# Nanobody mutations at the surface of a Streptomyces CUB domain-containing protein

The nanobody covered a patch of strands and connecting loops on a CUB domain-containing protein from Streptomyces, along with the edge of a helix. No experimental measurements were used, and all structures and binding effects are computational predictions.

Target sequence: MTATAAKTTAVKCKGGCGRTLTSAKSIALGYGPTCARKAGITPAPKKPAPTYRMWKERCGWCVQTEDGRGYYGLAYVSALAFADRFERQGLRRAVGLAT

Starting nanobody: QVQLVESGGGLVQAGGSLRLSCAASGFISIGALMAWYRQAPGKEREWVAAINNFDGAPRYADSVKGRFTISRDNAKNTVYLQMNSLKPEDTAVYYCNVRQWRPGGTSTDYWGQGTQVTVSA

Folding the sequences together gives this model.
């Protein structure tokens, strides 16, 4: 079931239990969680979470997401607030990058 | 897409004051940094002052602290540089700069045409 159409298409578990799958994860796997575990089926590895960067420049603190949304020259507390917001949205802070 | 127009430059005696304005047209993001730079003849362009559009915290180069004040008027998309206690070494072309995110994932700098400030001894 796609996000746009996530509501209605029923998918039967391939494990033979006859259960109708309702979660997006189970539908993508074709198995309910119990049957997936019994069969040794795991979802494909997740892609790494998207990142953001936070760094200091002469003009103040900067925060930028991987997709390029940027906030430049902030006070430190404002930059921390953006960083916290991004982490609550599932982004992780990039580590070890120069510049 | 963003256009910047500086005004307020001119000739002034040492110890005098000038107020520069930079009117921005087009979209200015909440995360934008609005700044003043200057370039004296034969020198590299140098940063003078900056203010972020979101939190309004001002920043100054050491050479102008206590003498210059950056401010902005959100309703007019205008940033100002009040320059007091001017010295001959403040003589330069002053440029307005906006740095902001743009679609496509990189920041972009927009520059004005510059306004001449000349401080005579």
């Amino acid at each position: 079931m796609t996000a746009t159409a996530a509501k209605t298409t029923a998918v039967k578990c391939k494990g033979g239990c006859g259960r109708t799958l309702t979660s997006a994860k189970s539908i993508a796997l074709g198995y309910g969680p119990t049957c997936a575990r019994k069969a040794g089926i795991t979802p494909a590895p997740k892609k790494p979470a998207p990142t953001y960067r936070m760094w200091k420049e002469r003009c103040g603190w900067c925060v930028q997401t991987e997709d390029g949304r940027g906030y430049y020259g902030l006070a430190y507390v404002s930059a921390l607030a953006f960083a916290d917001r991004f982490e609550r949205q599932g982004l992780r802070r990039a580590v070890g990058l120069a510049t | 897409q963003v256009q910047l127009v500086e005004s307020g430059g001119g000739l002034v005696q040492a110890g005098g004051s000038l107020r520069l304005s930079c009117a921005a047209s087009g979209f200015i993001s909440i995360g934008a940094l609005m700044a003043w730079y200057r370039q004296a003849p034969g020198k590299e362009r140098e940063w003078v002052a900056a203010i972020n559009n979101f939190d309004g915290a001002p920043r100054y180069a050491d050479s102008v602290k206590g003498r210059f004040t950056i401010s902005r008027d959100n309703a007019k998309n205008t940033v100002y540089l009040q320059m007091n206690s001017l010295k001959p070494e403040d003589t330069a072309v002053y440029y307005c700069n906006v740095r902001q995110w743009r679609p496509g994932g990189t920041s972009t700098d927009y520059w004005g045409q510059g306004t001449q400030v000349t401080v005579s001894a």

Residues are numbered sequentially along each chain, not by an antibody scheme. In the starting complex, all three binding loops (CDR1, CDR2 and CDR3) touched target Tyr72, and CDR2 extended to target Leu74, Ser78 and Phe82. A script chose the mutations, all in the nanobody, and each mutant was compared with the parent sequence, the best design up to that point.

## Tryptophan 101 to glycine

Changing tryptophan 101 to glycine in CDR3 raised the predicted affinity. The tryptophan had packed on target Gly68, Arg69 and Gly70 and hydrogen-bonded to the Gly68 backbone, whereas glycine only grazed the surface, and binder Asp55 lost its packing on target Leu74. However, binder Gly104 and Gly105 gained backbone hydrogen bonds with target Glu66, and the backbone of binder Thr106 bonded to target Gln64. Removing the large ring probably let the loop settle against the target. This mutant became the parent sequence.

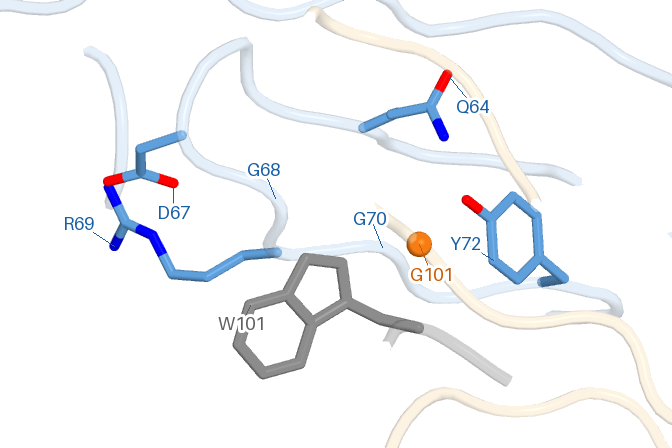
Tryptophan 101 to glycine near target Gln64, Gly68, Gly70 and Tyr72, with the old side chain gray, the new one orange and target residues blue. Dashes in these pictures mark polar contacts in a single prediction; the text follows the consensus of the predictions, so the two can differ.

## Serine 107 to alanine

The serine 107 to alanine mutant ranked lower and was dropped. Both residues packed on target Tyr72 from CDR3, so the contacts did not explain the cost of removing the hydroxyl.

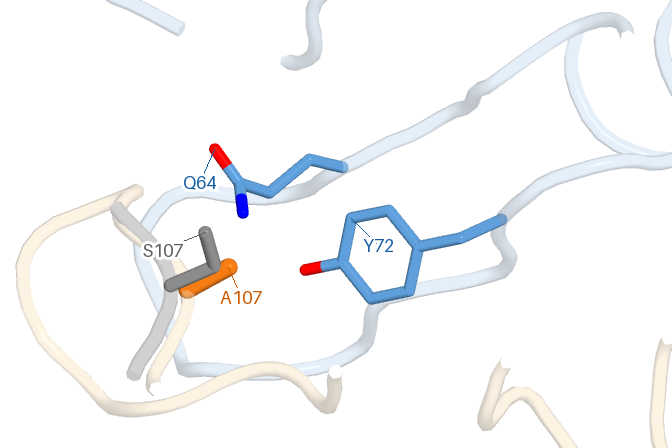
Serine 107 to alanine beside target Gln64 and Tyr72.

## Arginine 99 to asparagine

Predicted affinity fell sharply when arginine 99 was changed to asparagine, and no reliable complex was modelled. This CDR3 arginine had formed a salt bridge with target Glu57 and packed on target Tyr72. Asparagine, shorter and neutral, could probably replace neither interaction, and arginine was kept.

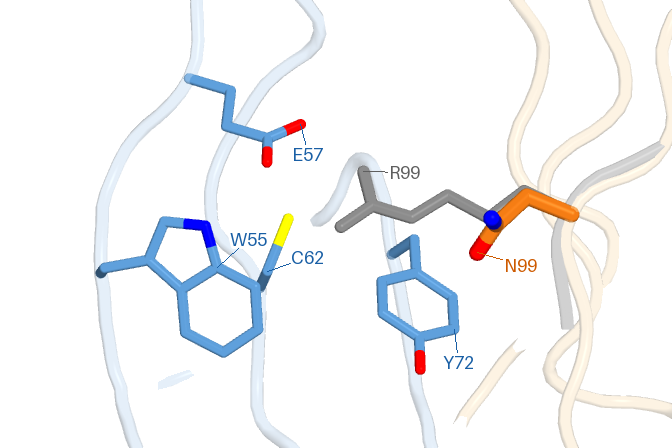
Arginine 99 to asparagine, overlaid on the parent pose, with target Trp55, Glu57, Cys62 and Tyr72.

## Leucine 33 to tyrosine and glycine 101 to arginine

Combining leucine 33 to tyrosine with glycine 101 to arginine gave a far lower rank and an uncertain binding position. In CDR1, Leu33 had packed on target Cys59 and Tyr72, while Gly101 had lain lightly against the target. Either larger side chain could have crowded the interface, and neither was retained.

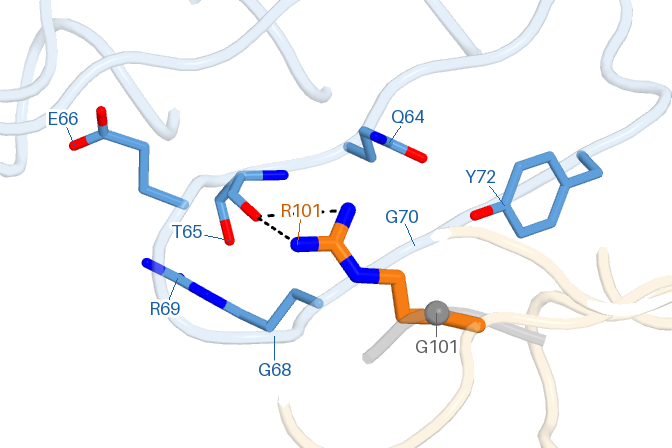
Glycine 101 to arginine near target Gln64, Glu66, Gly68 and Tyr72.

## Glycine 104 to histidine

With glycine 104 changed to histidine, predicted affinity was lower, so glycine stayed. The backbone hydrogen bond to target Glu66 persisted, leaving no lost contact to blame. The CDR3 loop may favor a backbone shape that glycine adopts more easily.

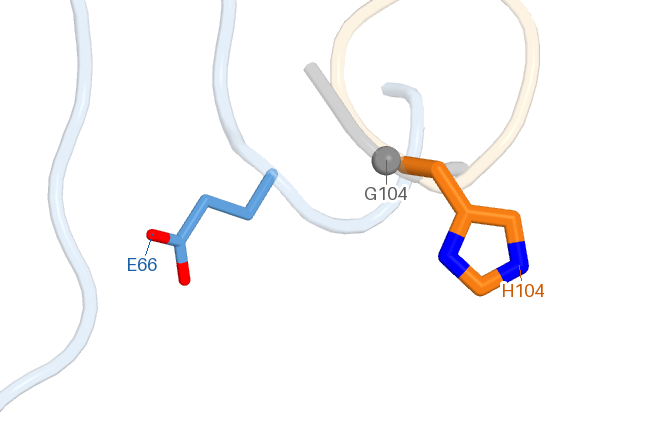
Glycine 104 to histidine beside target Glu66.

## Glycine 31 to isoleucine and arginine 59 to isoleucine

A mutant carrying glycine 31 to isoleucine and arginine 59 to isoleucine ranked far lower, could not be placed with confidence and was discarded. Gly31 in CDR1 had made a backbone hydrogen bond with target Tyr72. Arg59 in CDR2 had packed on target Cys59 and bonded to the backbone of target Leu74, which an isoleucine side chain cannot do. The two effects could not be separated.

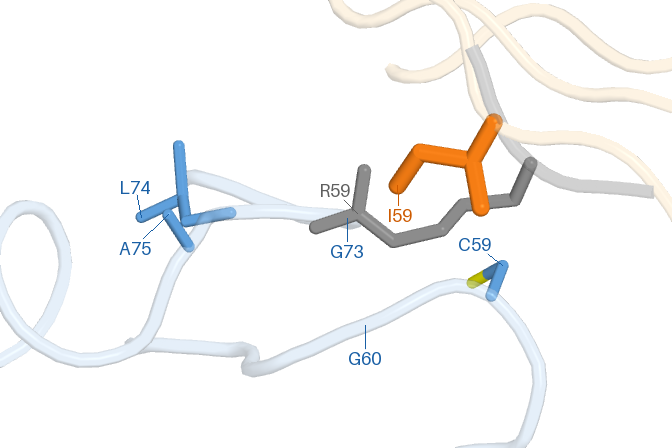
Arginine 59 to isoleucine near target Cys59, Gly73, Leu74 and Ala75.

## Glycine 105 to tyrosine

Mutating glycine 105 to tyrosine increased the predicted affinity. Glycine had offered only a backbone hydrogen bond with target Glu66. In its place, tyrosine packed across target Thr51, Tyr52, Arg53, Gln64, Thr65 and Glu66, and hydrogen-bonded to Thr51 and to the backbones of Thr51 and Tyr52. Nearby in CDR3, the Arg102 backbone bonded to target Gln64 and Pro103 packed on target Asp67. A broad ring with a polar tip appeared to suit this largely polar surface, and the mutant became the parent sequence.

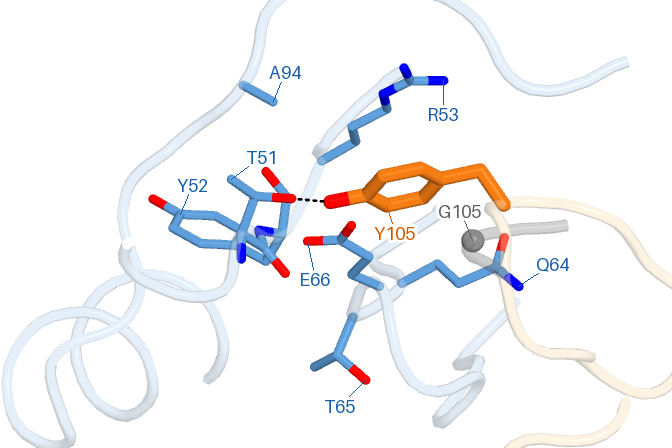
Glycine 105 to tyrosine among target Thr51, Tyr52, Arg53, Gln64, Thr65 and Glu66.

## Proline 58 to threonine

The rank was essentially unchanged by proline 58 to threonine, and proline was kept. Neither residue made steady contact with the target from this CDR2 position. Binder Asn52 and Ala57 gained packing on target Leu74, and Ala57 on target Ala75, without evident benefit.

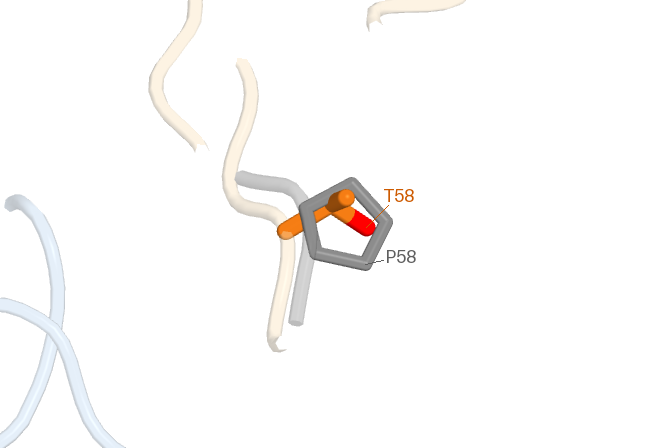
Proline 58 to threonine, with no target residue close enough to draw.

## Isoleucine 30 to glutamate

Isoleucine 30 to glutamate left the predicted affinity about the same and was not carried forward. Both CDR1 side chains packed on target Tyr71, and glutamate added a hydrogen bond to it. That bond may only have repaid the cost of drawing a charged group out of water.

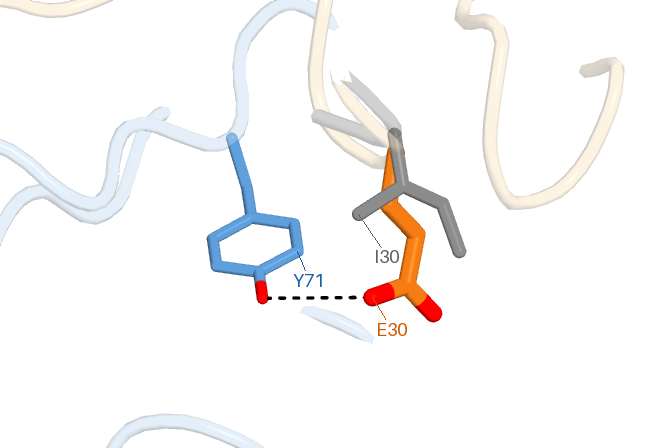
Isoleucine 30 to glutamate beside target Tyr71.

## Glycine 31 to isoleucine

On its own, glycine 31 to isoleucine ranked lower and was rejected. The backbone hydrogen bond with target Tyr72 disappeared, and isoleucine found no lasting contact in exchange. Its branched side chain may have prevented the close approach or backbone shape that the bond required.

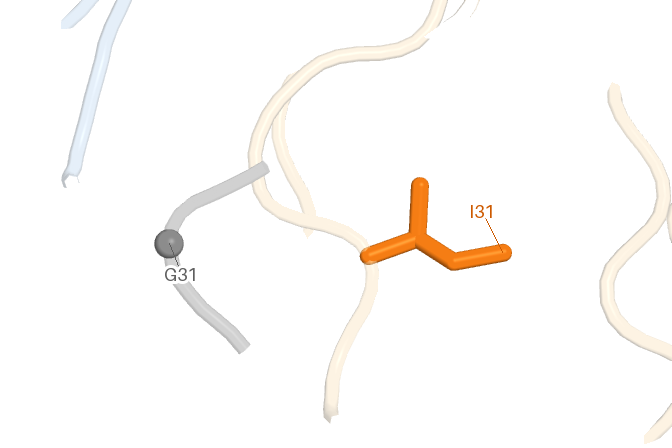
Glycine 31 to isoleucine, with the old binder overlaid on the new pose and no target residue close enough to draw.

## Tyrosine 105 to valine

Predicted affinity was much lower after tyrosine 105 was changed to valine. Valine packed only on target Arg53 and Glu66, without the hydrogen bonds to Thr51 and Tyr52, and binder Pro103 left target Asp67. Packing gained by binder Ala50 on target Cys59 and binder Ser107 on target Tyr72 did not compensate. Valine seemed to lack both the reach and the polarity needed here, and tyrosine remained.

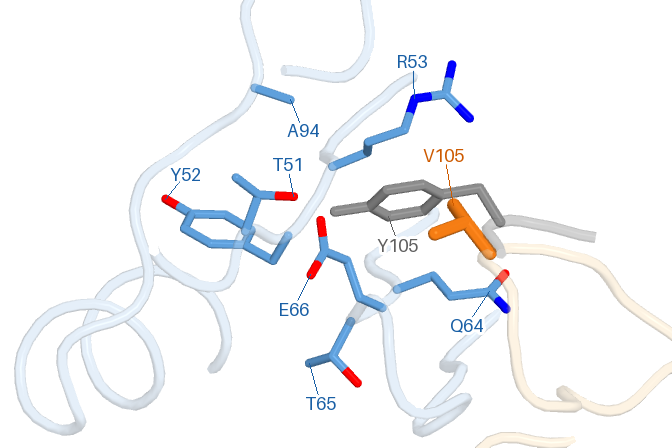
Tyrosine 105 to valine near target Thr51, Tyr52, Arg53 and Glu66.

## Glycine 101 to tyrosine and glycine 104 to arginine

Together, glycine 101 to tyrosine and glycine 104 to arginine ranked far lower and were dropped. Tyr101 packed on target Gln64 and Arg69 through Tyr72, and bonded to the backbones of target Val63, Tyr71 and Tyr72. Arg104 kept the backbone bond with target Glu66. Despite further small gains elsewhere, binder Asp55 lost its hydrogen bond to target Ser78. The added contacts did not account for so large a decline, which may have reflected strain in CDR3 from either mutation.

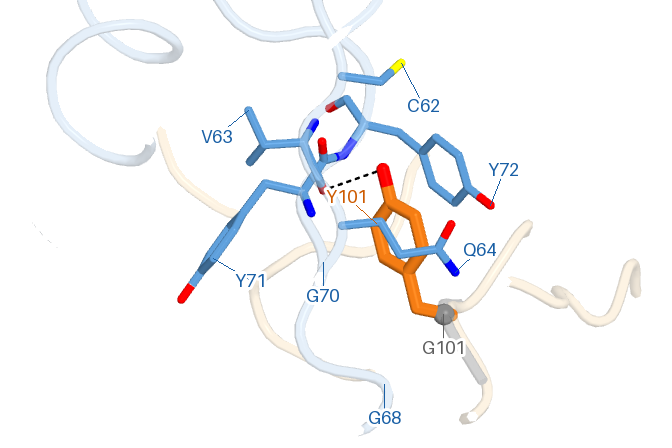
Glycine 101 to tyrosine near target Val63, Gln64, Gly70, Tyr71 and Tyr72.

## Leucine 33 to phenylalanine

Leucine 33 to phenylalanine greatly reduced the predicted affinity and was not retained. The ring kept the packing on target Cys59 and Tyr72 and also reached target Gly73, but binder Asp55 lost its bond to target Ser78. The larger side chain may have fitted poorly enough to disturb neighboring CDR2.

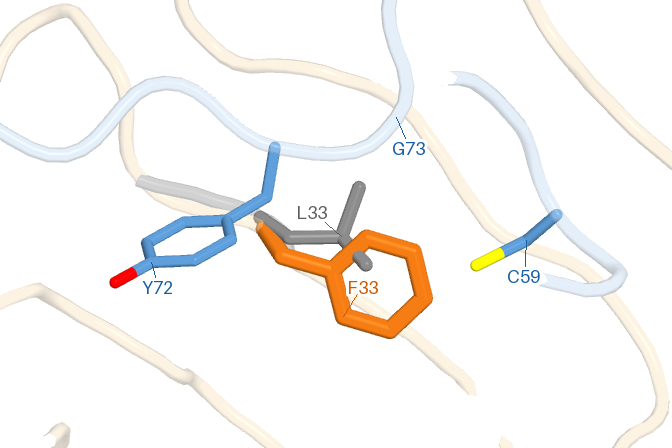
Leucine 33 to phenylalanine against target Cys59, Tyr72 and Gly73.

## Aspartate 55 to glutamate and glycine 101 to proline

The mutant with aspartate 55 to glutamate and glycine 101 to proline ranked higher. In CDR2, glutamate kept the hydrogen bond to target Ser78, packed on target Leu74 and bonded to the backbone of target Ala75, plausibly because of its extra length. Proline packed on target Gln64, Gly70 and Tyr72, which glycine had only brushed, and may have stiffened CDR3. Binder Phe54, Pro103 and Ser107 gained packing on target Tyr71, Gly68 and Tyr72, respectively. Neither mutation could be credited alone, and both entered the parent sequence.

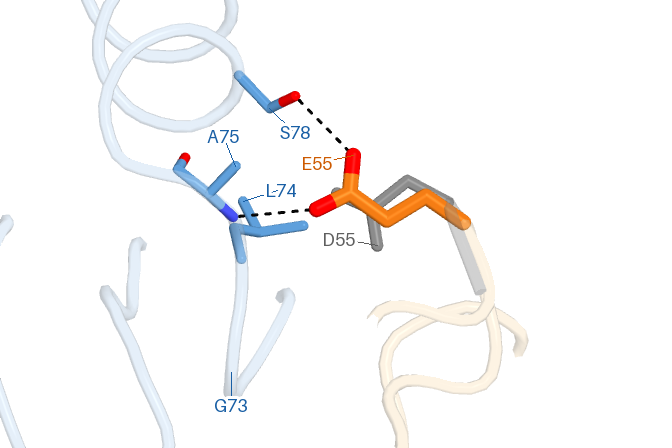
Aspartate 55 to glutamate beside target Gly73, Leu74, Ala75 and Ser78.

## Alanine 57 to asparagine and proline 58 to threonine

Pairing alanine 57 to asparagine with proline 58 to threonine made little difference to the rank, so the parent sequence stood. Neither original CDR2 residue had held a steady contact. Asn57 skimmed target Gly73, Leu74 and Ala75, while Thr58 stayed clear. Binder Phe54 gained packing on target Leu74 as binder Arg59 lost its bond to that residue's backbone, changes that may have cancelled out.

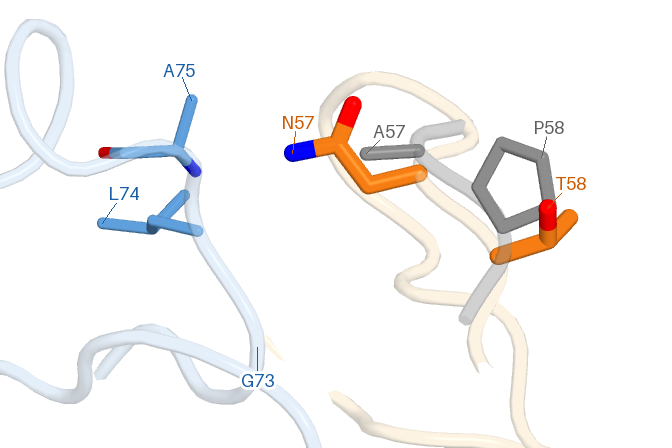
Alanine 57 to asparagine and proline 58 to threonine near target Gly73, Leu74 and Ala75.

## Asparagine 52 to tyrosine and proline 103 to asparagine

Predicted affinity dropped steeply with asparagine 52 to tyrosine plus proline 103 to asparagine, and no dependable binding mode emerged. Asn52 in CDR2 had bonded to the backbone of target Tyr72 and packed on target Gly73, a site possibly too tight for tyrosine. Pro103 had packed on target Asp67 and Gly68. Either loss could have been responsible, and both residues were kept.

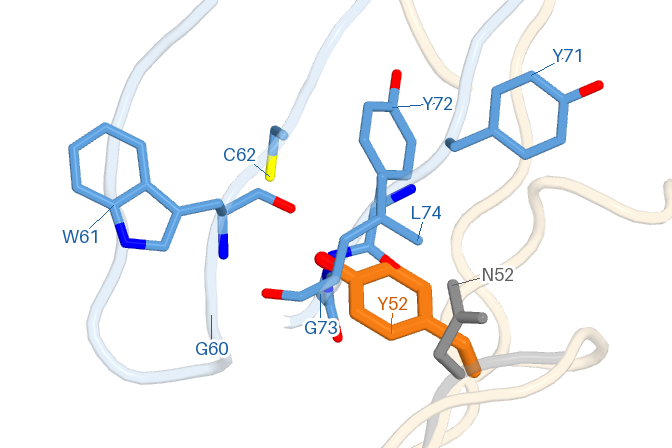
Asparagine 52 to tyrosine, overlaid on the parent pose, near target Tyr71, Tyr72, Gly73 and Leu74.

## Leucine 33 to isoleucine

The leucine 33 to isoleucine mutant ranked far lower and was discarded. The nanobody shifted on the target, so that residue 33 left target Cys59 and Tyr72 and made only glancing contact with target Gln64 and Gly68. Because the two side chains are equal in size and similarly hydrophobic, the site appeared sensitive to shape.

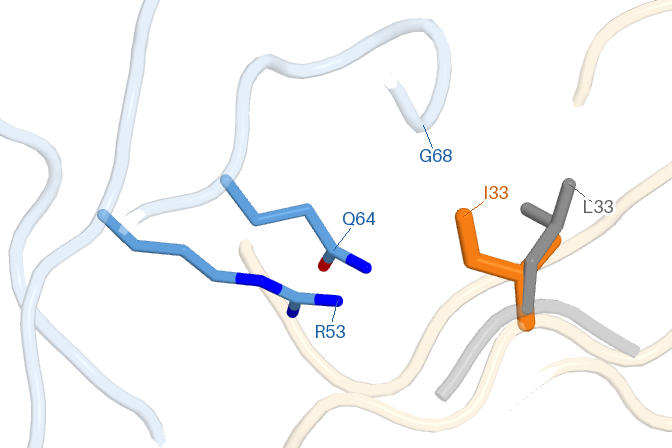
Leucine 33 to isoleucine, with the old binder overlaid on the new pose, near target Arg53, Gln64 and Gly68.

## Alanine 50 to methionine and tyrosine 105 to valine

Alanine 50 to methionine with tyrosine 105 to valine gave a much lower predicted affinity and no trustworthy model of the complex. Ala50 in CDR2 had packed on target Cys59, where methionine may have been too long. However, removing Tyr105 and its bonds to target Thr51 and Tyr52 had already been very costly alone, so the effect of methionine remained unknown. Neither mutation was kept.

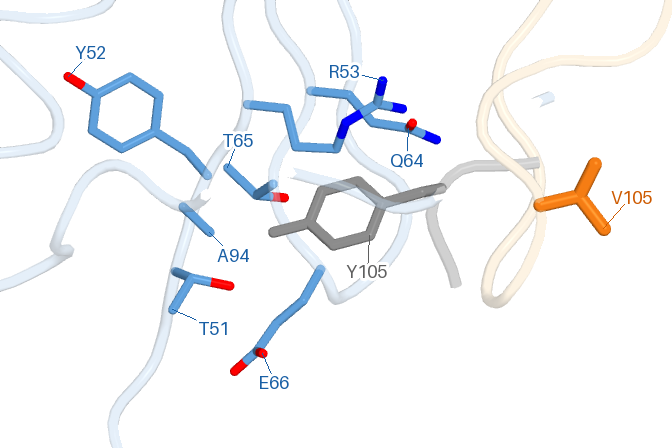
Tyrosine 105 to valine near target Thr51, Tyr52, Gln64 and Glu66.

## Isoleucine 30 to arginine and leucine 33 to tyrosine

Changing isoleucine 30 to arginine and leucine 33 to tyrosine lowered the rank greatly and left the binding position unresolved, so both were rejected. Ile30 had packed on target Tyr71, and Leu33 on target Cys59 and Tyr72. Tyrosine was the likelier cause, since position 30 had accepted glutamate while position 33 had accepted no replacement, but it was never tested alone.

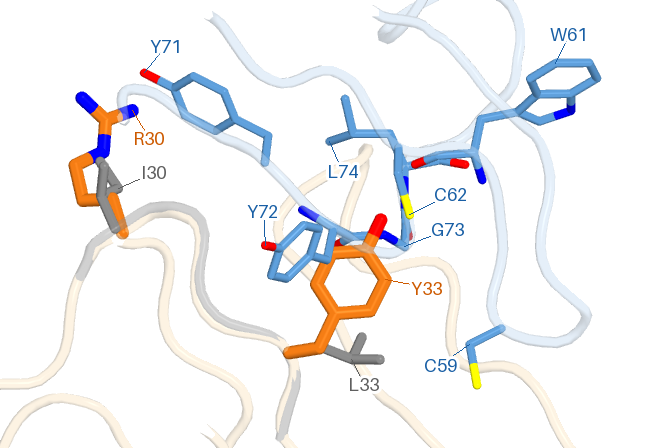
Leucine 33 to tyrosine and isoleucine 30 to arginine, overlaid on the parent pose, near target Cys59, Tyr71 and Tyr72.

## The resulting design

The best design differed from the start by aspartate 55 to glutamate, tryptophan 101 to proline and glycine 105 to tyrosine. It ranked far higher than the starting nanobody, and its interface was predicted with moderate confidence.

Final nanobody: QVQLVESGGGLVQAGGSLRLSCAASGFISIGALMAWYRQAPGKEREWVAAINNFEGAPRYADSVKGRFTISRDNAKNTVYLQMNSLKPEDTAVYYCNVRQPRPGYTSTDYWGQGTQVTVSA

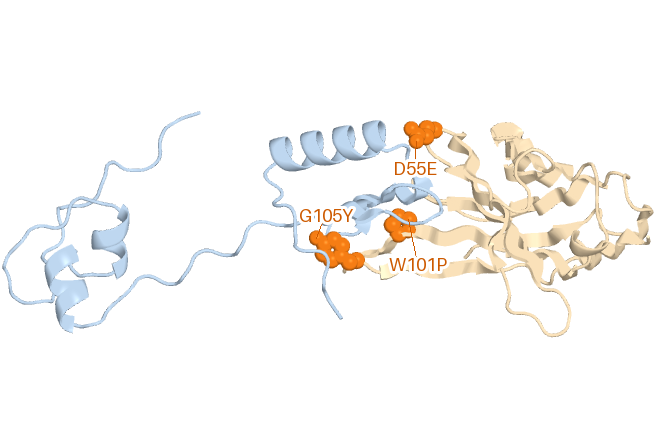
The whole final complex, with the target pale blue, the binder pale orange and the side chains that differ from the start as orange spheres.

## What the predictions favored on this target

Around target Cys59, Tyr72 and Glu57, the predictions favored a close fit: leucine at binder position 33, glycine at 31 for the backbone bond, and arginine at 99 for the salt bridge. Binder Trp47, Ala50, Asn52 and Arg59 supported this region, although none was mutated alone. At target Ala75 and Ser78, glutamate at binder position 55 was favored in combination with proline at 101.

Along target Gln64 to Gly70, the predictions favored a CDR3 lying close to the surface, with a compact residue at 101 and glycine at 104. Serine was preferred to alanine at 107, and tyrosine at 105 supplied the ring and hydroxyl that reached target Thr51 and Tyr52. The substitutions tried at binder positions 57 and 58, and glutamate at 30, made little difference. The changes to avoid were aromatic residues or isoleucine at 33, bulk at 31, 101 or 104, and loss of Arg99 or Tyr105.